# Side-chain replacements in a minibinder against a bacterial endonuclease

The starting design was a helical minibinder of 81 residues, directed at an endonuclease from the Bacteroidota/Chlorobiota group, possibly a single domain of that protein. All structures and binding effects described here were predicted by computation, and none was measured.

Target sequence: MAAYTYIVTNPGRKVLYVGVTNDLRRRIVEHYLERGSQKSFAGRYYCFNLIWYDSFPSMHEAIQAEKRIKGKKRKWKEDLVSQINPSWNFLNKEVLGEWPPNKTQPPKSS

Starting binder sequence: QELSFEEKVDLLEKSFSGKTEAEIGLRHALNTIKDNRKRLSEELGREVTPDEVFERILRDNPMLSETRRENLRIVAERLSQ

Predicted complex (target, then binder):
Amino acid sequence: MAAYTYIVTNPGRKVLYVGVTNDLRRRIVEHYLERGSQKSFAGRYYCFNLIWYDSFPSMHEAIQAEKRIKGKKRKWKEDLVSQINPSWNFLNKEVLGEWPPNKTQPPKSS
Amino acid sequence: QELSFEEKVDLLEKSFSGKTEAEIGLRHALNTIKDNRKRLSEELGREVTPDEVFERILRDNPMLSETRRENLRIVAERLSQ
């Protein structure tokens, strides 16, 4: 099973959230379902639009990538995204097949 | 008879339409090459080949995982055939 490091943003592309997961499809749906919730930073700031991710053979490697990215200033993170996703496309549909998800049926872990 | 870049992209999009991790990774690589080819063609003022896009992505993005590099290589090769 692959591990993933990813960046999600709000619709206006103003707030960035860096995360790690072993199930990217499930995690992105969770972000969407948590939108507006005060229980998490990503929920509070509506960060559910995927703009960058990478996969690794282990959680250790994905966590190391996450730590590296989180430790950088905003401009560095923007450059990371722009260098490979220059249009800042939301990648949700390519990862999930459909977007937005059905609110009552999140995808299974895979 | 030769297919255009866009026609090759359309064919590959259909073949990578599933939801396995492998298909998602290849679709991601295809969309990455597509978007970067658009950017590079505008930057250079000419059409760039899929191989040129691939080499530029690797040069400019040293943090890419080996999985992502391999998927980009596969797609660039398919677009060059």

The binder lay against the target chiefly through its second helix and the loop leading into its fourth. Along the second helix, Ile24 rested on target Val95, while Arg27, His28 and Asn31 gathered around target Glu94, with His28 also hydrogen-bonding to target Tyr53. Further along, binder Thr32, Asp35, Asn36 and Arg39 covered the target stretch from Ile84 to Ser87.

In the binder's loop, Met63 reached target Arg68, Ile69 and Trp76, and Asn61 and Leu64 met target Ile84. Binder Ser65 and Arg68 formed hydrogen bonds with the target strand running from Tyr53 to Phe56. Each candidate was made from, and compared with, the best design at that point, called the reference.

1. For E21D with I24V, the model indicated essentially unaltered binding. In the binder's second helix, Glu21 had only grazed target Ala2 and Tyr4, whereas the shorter Asp21 formed a salt bridge with target Arg25. Val24 kept the contact that isoleucine had made with target Val95. The new charge pair brought no evident net benefit, and the starting design remained the reference.

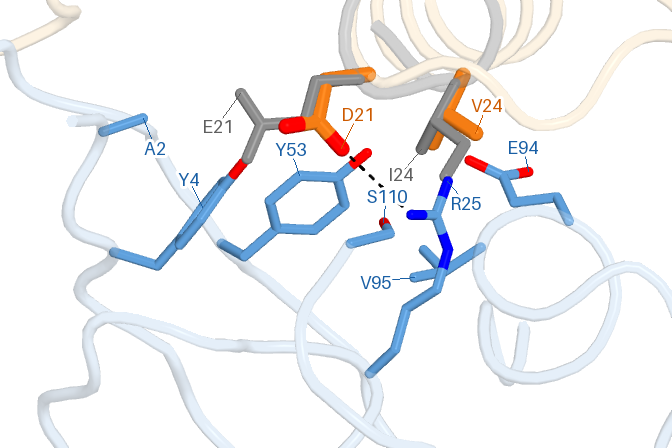
E21D and I24V near target Ala2, Tyr4, Arg25 and Val95, with old side chains in gray, new ones in orange and target residues in blue. Throughout, dashed lines are the polar contacts of just the one model drawn; a bond that most other predictions lack is treated as absent in the text.

2. T67R produced no appreciable change in predicted binding. Thr67, in the binder's fourth helix, had only fleeting contact with target Ser55, and the much longer arginine did no more. The replacement was not retained.

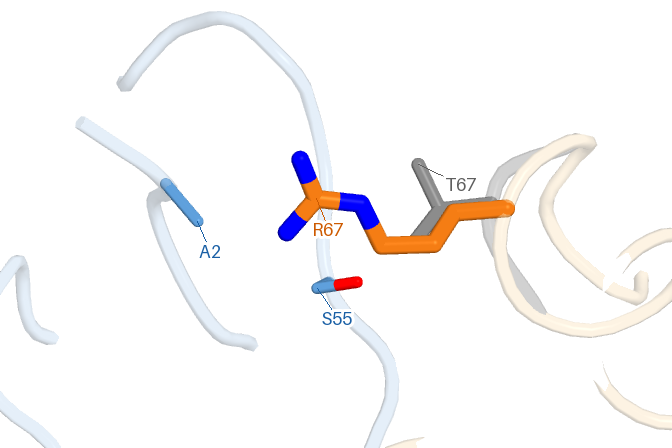
T67R beside target Ala2 and Ser55.

3. In the M63L candidate, predicted recognition of the target was about equal to that of the reference. Methionine in the binder's loop had lain against target Arg68, Ile69 and Trp76, while the shorter, branched leucine merely brushed target Asp54 and Arg68. Losing this packing cost surprisingly little, but the reference stayed as it was.

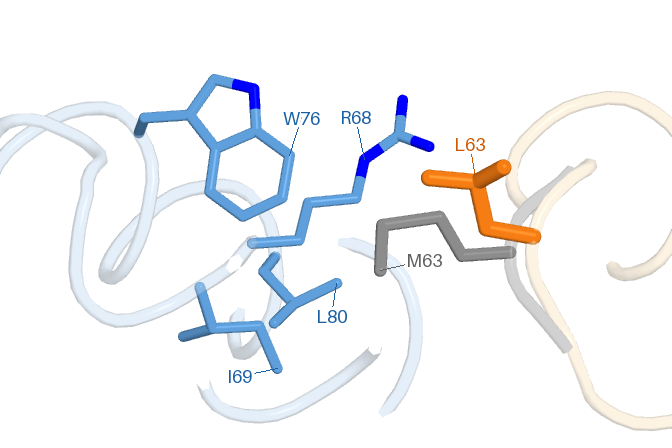
M63L with target Arg68, Ile69, Trp76 and Leu80.

4. In the N71A candidate, the modelled association with the target was stronger than in the reference. Neither residue at this position of the fourth helix touched the target steadily, so contacts did not explain the result. Alanine suits a helix better than asparagine and may have steadied this part of the binder. The candidate became the reference.

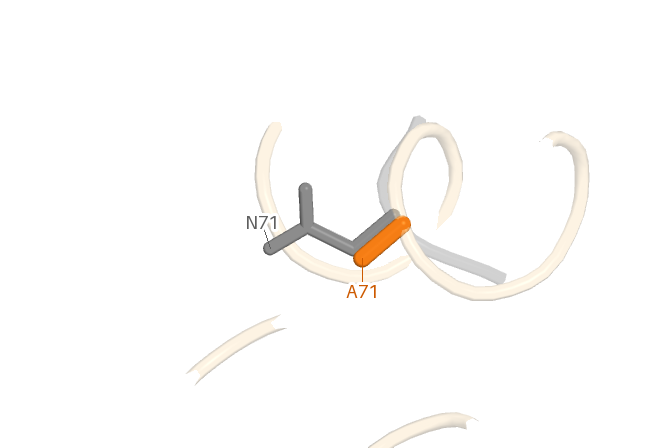
N71A, with no target residue close enough to be drawn.

5. With N61A and M63L applied together, binding was predicted to be enhanced. Asn61 had leaned on target Gln83 and Ile84 and hydrogen-bonded to the Gln83 backbone, whereas alanine only skimmed Gln83. Position 63 moved from target Arg68 and Trp76 to a hydrophobic patch formed by target Trp52, Ala65 and Ile69. Binder Pro62 now met target Trp76 and made a backbone hydrogen bond to target Arg68, although binder Leu64 lost contact with target Ile84. The loop appeared to have reseated itself. M63L had been neutral in an earlier background and N61A was not tested alone, so the gain belonged to the pair, and both were carried forward.

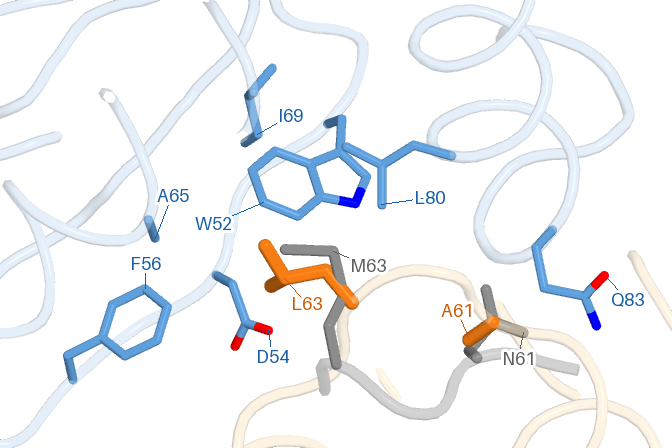
N61A and M63L among target Trp52, Ala65, Ile69 and Gln83.

6. For H28L with A61N, the model indicated impaired binding. His28, in the second helix, had touched target Tyr53, Leu91 and Glu94 and hydrogen-bonded to Glu94. Leucine met Tyr53 and Val95 but could not form that bond, and binder Asn31 also lost its bond to Glu94, although binder Arg27 gained a salt bridge there. The restored Asn61 rested on target Gln83, and binder Pro62 lost its backbone bond to target Arg68. Either the altered polar network or the shifted loop could have been responsible, and neither replacement was kept.

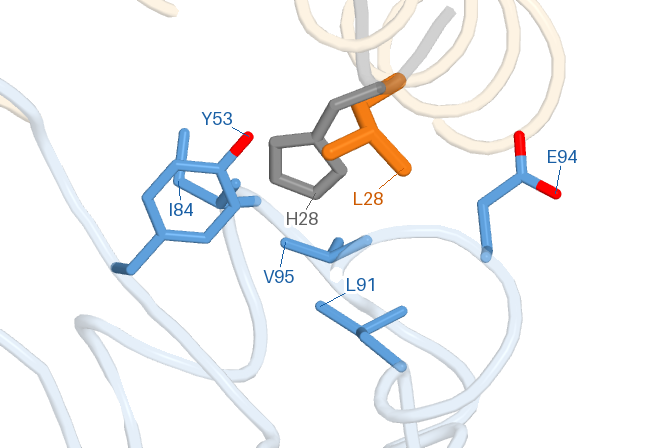
H28L beside target Tyr53, Leu91, Glu94 and Val95.

7. The predicted change in binding for K19P was negligible. Lys19, in the loop before the binder's second helix, had been only marginally in contact with target Arg25. Proline removed a positive charge near that arginine, and its backbone accepted a hydrogen bond from it, yet this did not suffice to displace the reference.

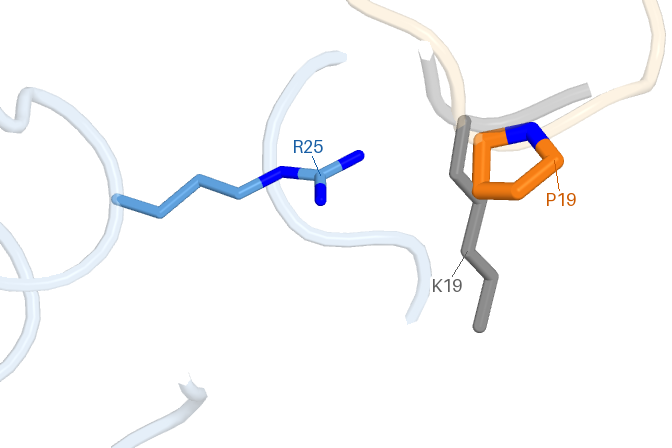
K19P next to target Arg25.

8. With R39N and R68N, computed recognition of the target roughly matched that of the reference. Asn39, in the second helix, preserved the contact with target Pro86. In the fourth helix, position 68 exchanged a hydrogen bond to the backbone of target Tyr53 for one to target Asp54. The two binder arginines therefore seemed dispensable, at least when replaced together, but the candidate was not adopted.

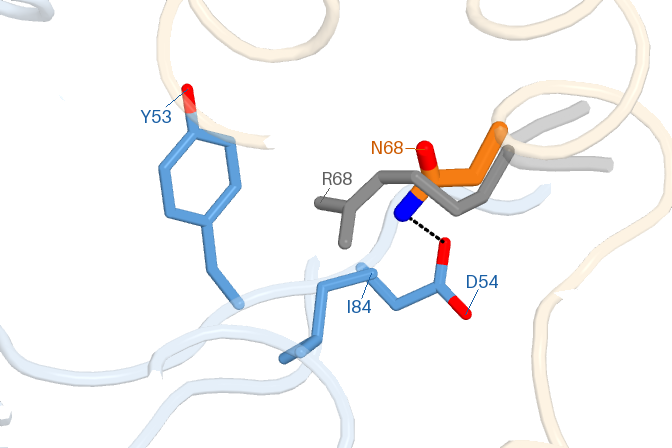
R68N with target Tyr53, Asp54 and Ile84.

9. In the candidate bearing R39I and D60V, the predicted association was weaker than in the reference. Ile39 still lay on target Pro86, and Val60, in the third helix, made firmer contact with target Gln83 than aspartate had. However, hydrogen bonds from binder Glu21 to target Tyr4 and from binder Pro62 to target Arg68 disappeared. Both new residues were β-branched, which helices tend to disfavor, and this may have outweighed the added packing. The pair was discarded.

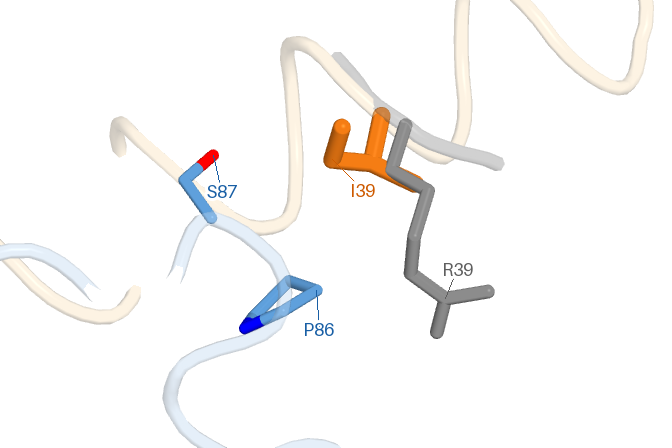
R39I beside target Pro86 and Ser87.

10. With R68L applied, binding was expected to be enhanced. The binder's arginine had hydrogen-bonded to the backbone of target Tyr53, whereas leucine simply nestled against target Asp54. Binder His28 now bonded to the Tyr53 backbone instead, and binder Lys19 and Ile24 closed on target Arg25, although some other contacts were lost. A compact side chain that favors helices may have let the binder settle better against the strand. This candidate became the reference.

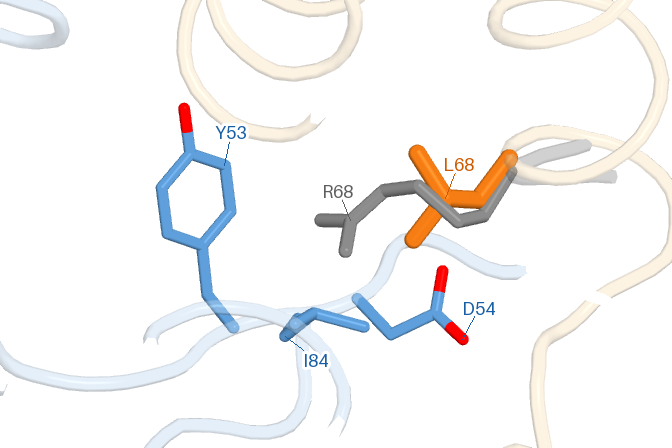
R68L with target Tyr53, Asp54 and Ile84.

11. For L64D, the model indicated severely impaired binding. Leu64, in the binder's loop, had made a hydrophobic contact with target Ile84, and with aspartate the binder could no longer be placed reliably. A carboxylate set against an isoleucine, and near the acidic target Asp54, would plausibly be both poorly solvated and repelled. Leucine was retained.

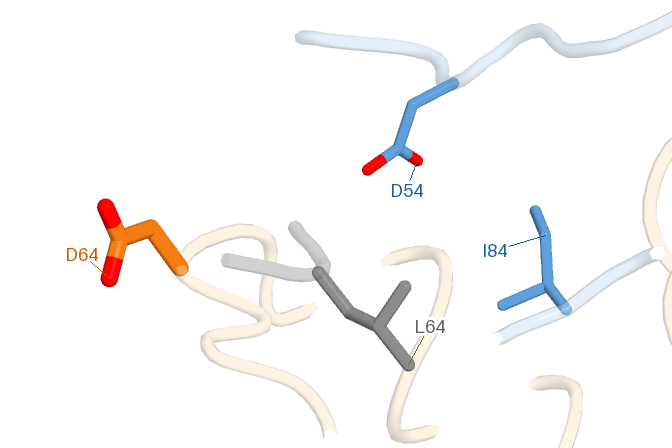
L64D near target Asp54 and Ile84, with the candidate laid onto the reference pose.

12. R27A with L68I brought a large decrease in predicted binding. Arg27, in the second helix, had lain along target Glu94 and hydrogen-bonded to its backbone, whereas alanine scarcely reached it. Ile68 kept the contact with target Asp54 and added target Ile84. The loss at Glu94 was the more visible defect, but a β-branched residue could also have strained the fourth helix. The effects were not separated, and both replacements were dropped.

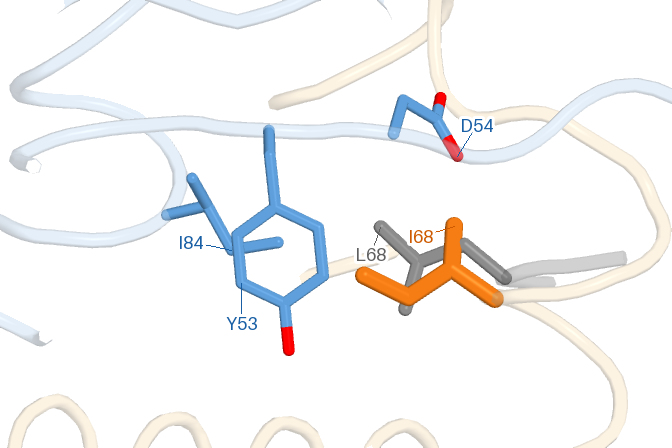
L68I beside target Tyr53, Asp54 and Ile84.

13. In the candidate with H28N and R39L, predicted recognition was far poorer than in the reference. His28 had bridged target Tyr53 and Glu94 through packing and hydrogen bonds, and Arg39 had covered target Pro86. The candidate yielded no dependable binding geometry, so its contacts could not be assessed. Asparagine may have lacked the reach and flat ring of histidine, consistent with the decline in the H28L candidate, although both tests included a second replacement. The reference was unchanged.

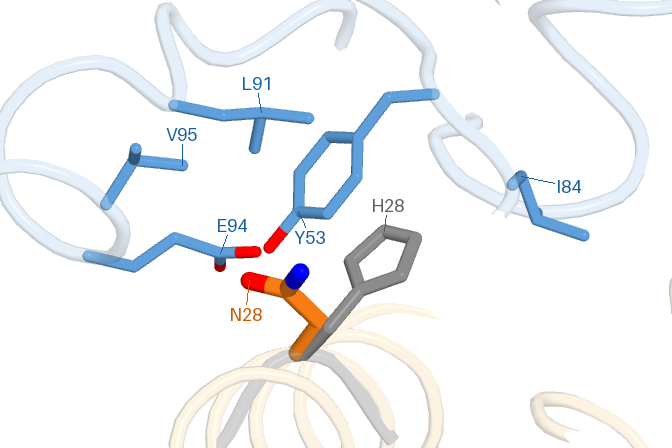
H28N near target Tyr53, Glu94 and Val95, with the candidate laid onto the reference pose.

14. With R39K and T67R, the modelled association was stronger than in the reference. Lys39 kept the contact with target Pro86 and extended it to Ser87. Where Thr67 had hardly met target Ser55, Arg67 stretched across Ser55 and Pro57 and hydrogen-bonded to the backbone of target Met1 and Phe56. T67R alone had made no such contacts in the starting design, so the intervening replacements or Lys39 may have helped position it. Both replacements entered the reference.

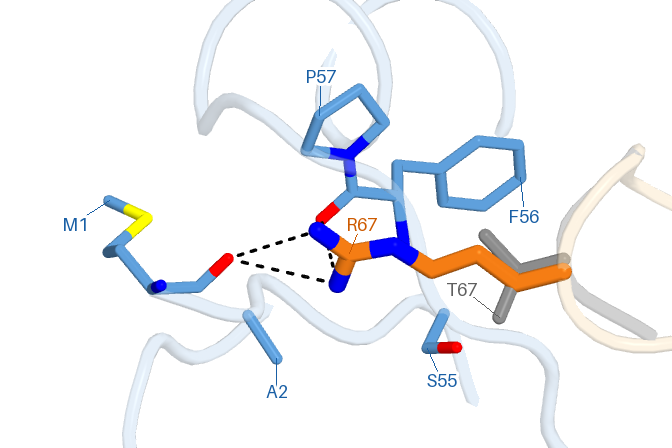
T67R with target Met1, Ser55, Phe56 and Pro57.

15. With K19P applied to the new reference, predicted binding was reduced. Lys19 now lay against target Arg25 despite their like charges. Proline kept that contact and removed the repulsion, but binder Arg27 lost its hydrogen bond to the backbone of target Glu94. The rigid residue, tolerated earlier, may have shifted the second helix in this background. Lysine was kept.

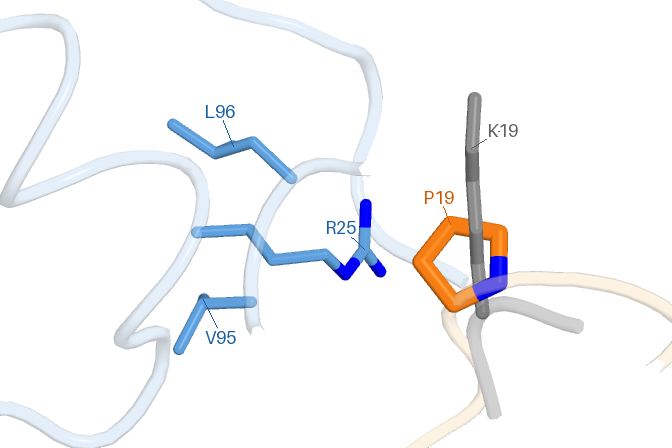
K19P near target Arg25, Val95 and Leu96.

16. For E13M, the model indicated binding much like that of the reference. Neither glutamate nor methionine at this position in the binder's first helix made a lasting contact with the target, and the replacement was not adopted.

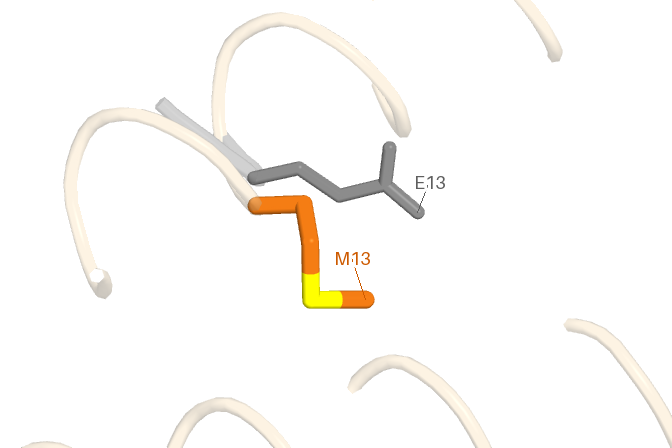
E13M, with no target residue within drawing range.

The best design overall was candidate 14, which carried R39K, N61A, M63L, T67R, R68L and N71A. It was predicted to bind far better than the starting design, and its interface was modelled with confidence.

Final binder sequence: QELSFEEKVDLLEKSFSGKTEAEIGLRHALNTIKDNRKKLSEELGREVTPDEVFERILRDAPLLSERLREALRIVAERLSQ

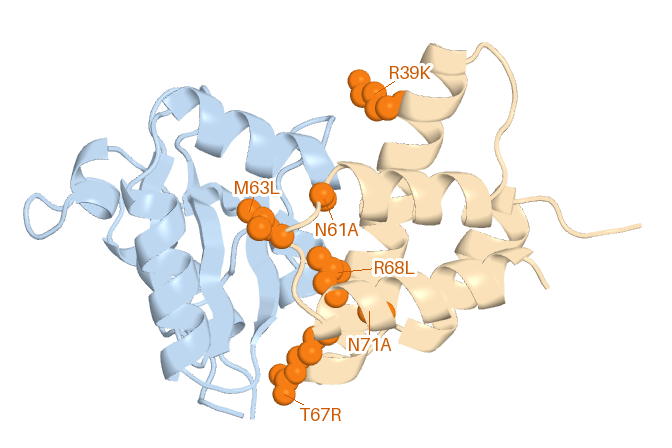
The whole final complex, with the target in pale blue, the binder in pale orange and side chains that differ from the start as orange spheres.

Taken together, the predictions favored a binder that held the target in three places. At target Tyr53 and Glu94, they favored hydrogen-bond donors with adequate reach, namely Arg27 and His28, supported by Asn31 and flanked by a hydrophobic residue at 24. At target Ile84 to Ser87, they favored hydrophobic Leu64, with Asp35 and Asn36 supplying hydrogen bonds and a long, flexible side chain such as lysine at 39. Along target Asp54 to Pro57, they favored the hydrogen-bonding Ser65, leucine at 68 and, in the later background, an arginine at 67 that reached the target backbone. Alanine at 71 and the pairing of Ala61 with Leu63 completed the preferred arrangement.

The predictions argued most directly against a negative charge at binder position 64 and, in the final background, proline at 19. Shortening Arg27, replacing His28, and placing isoleucine or leucine at 39, valine at 60 or isoleucine at 68 also appeared unfavorable, although each was tested only alongside another replacement.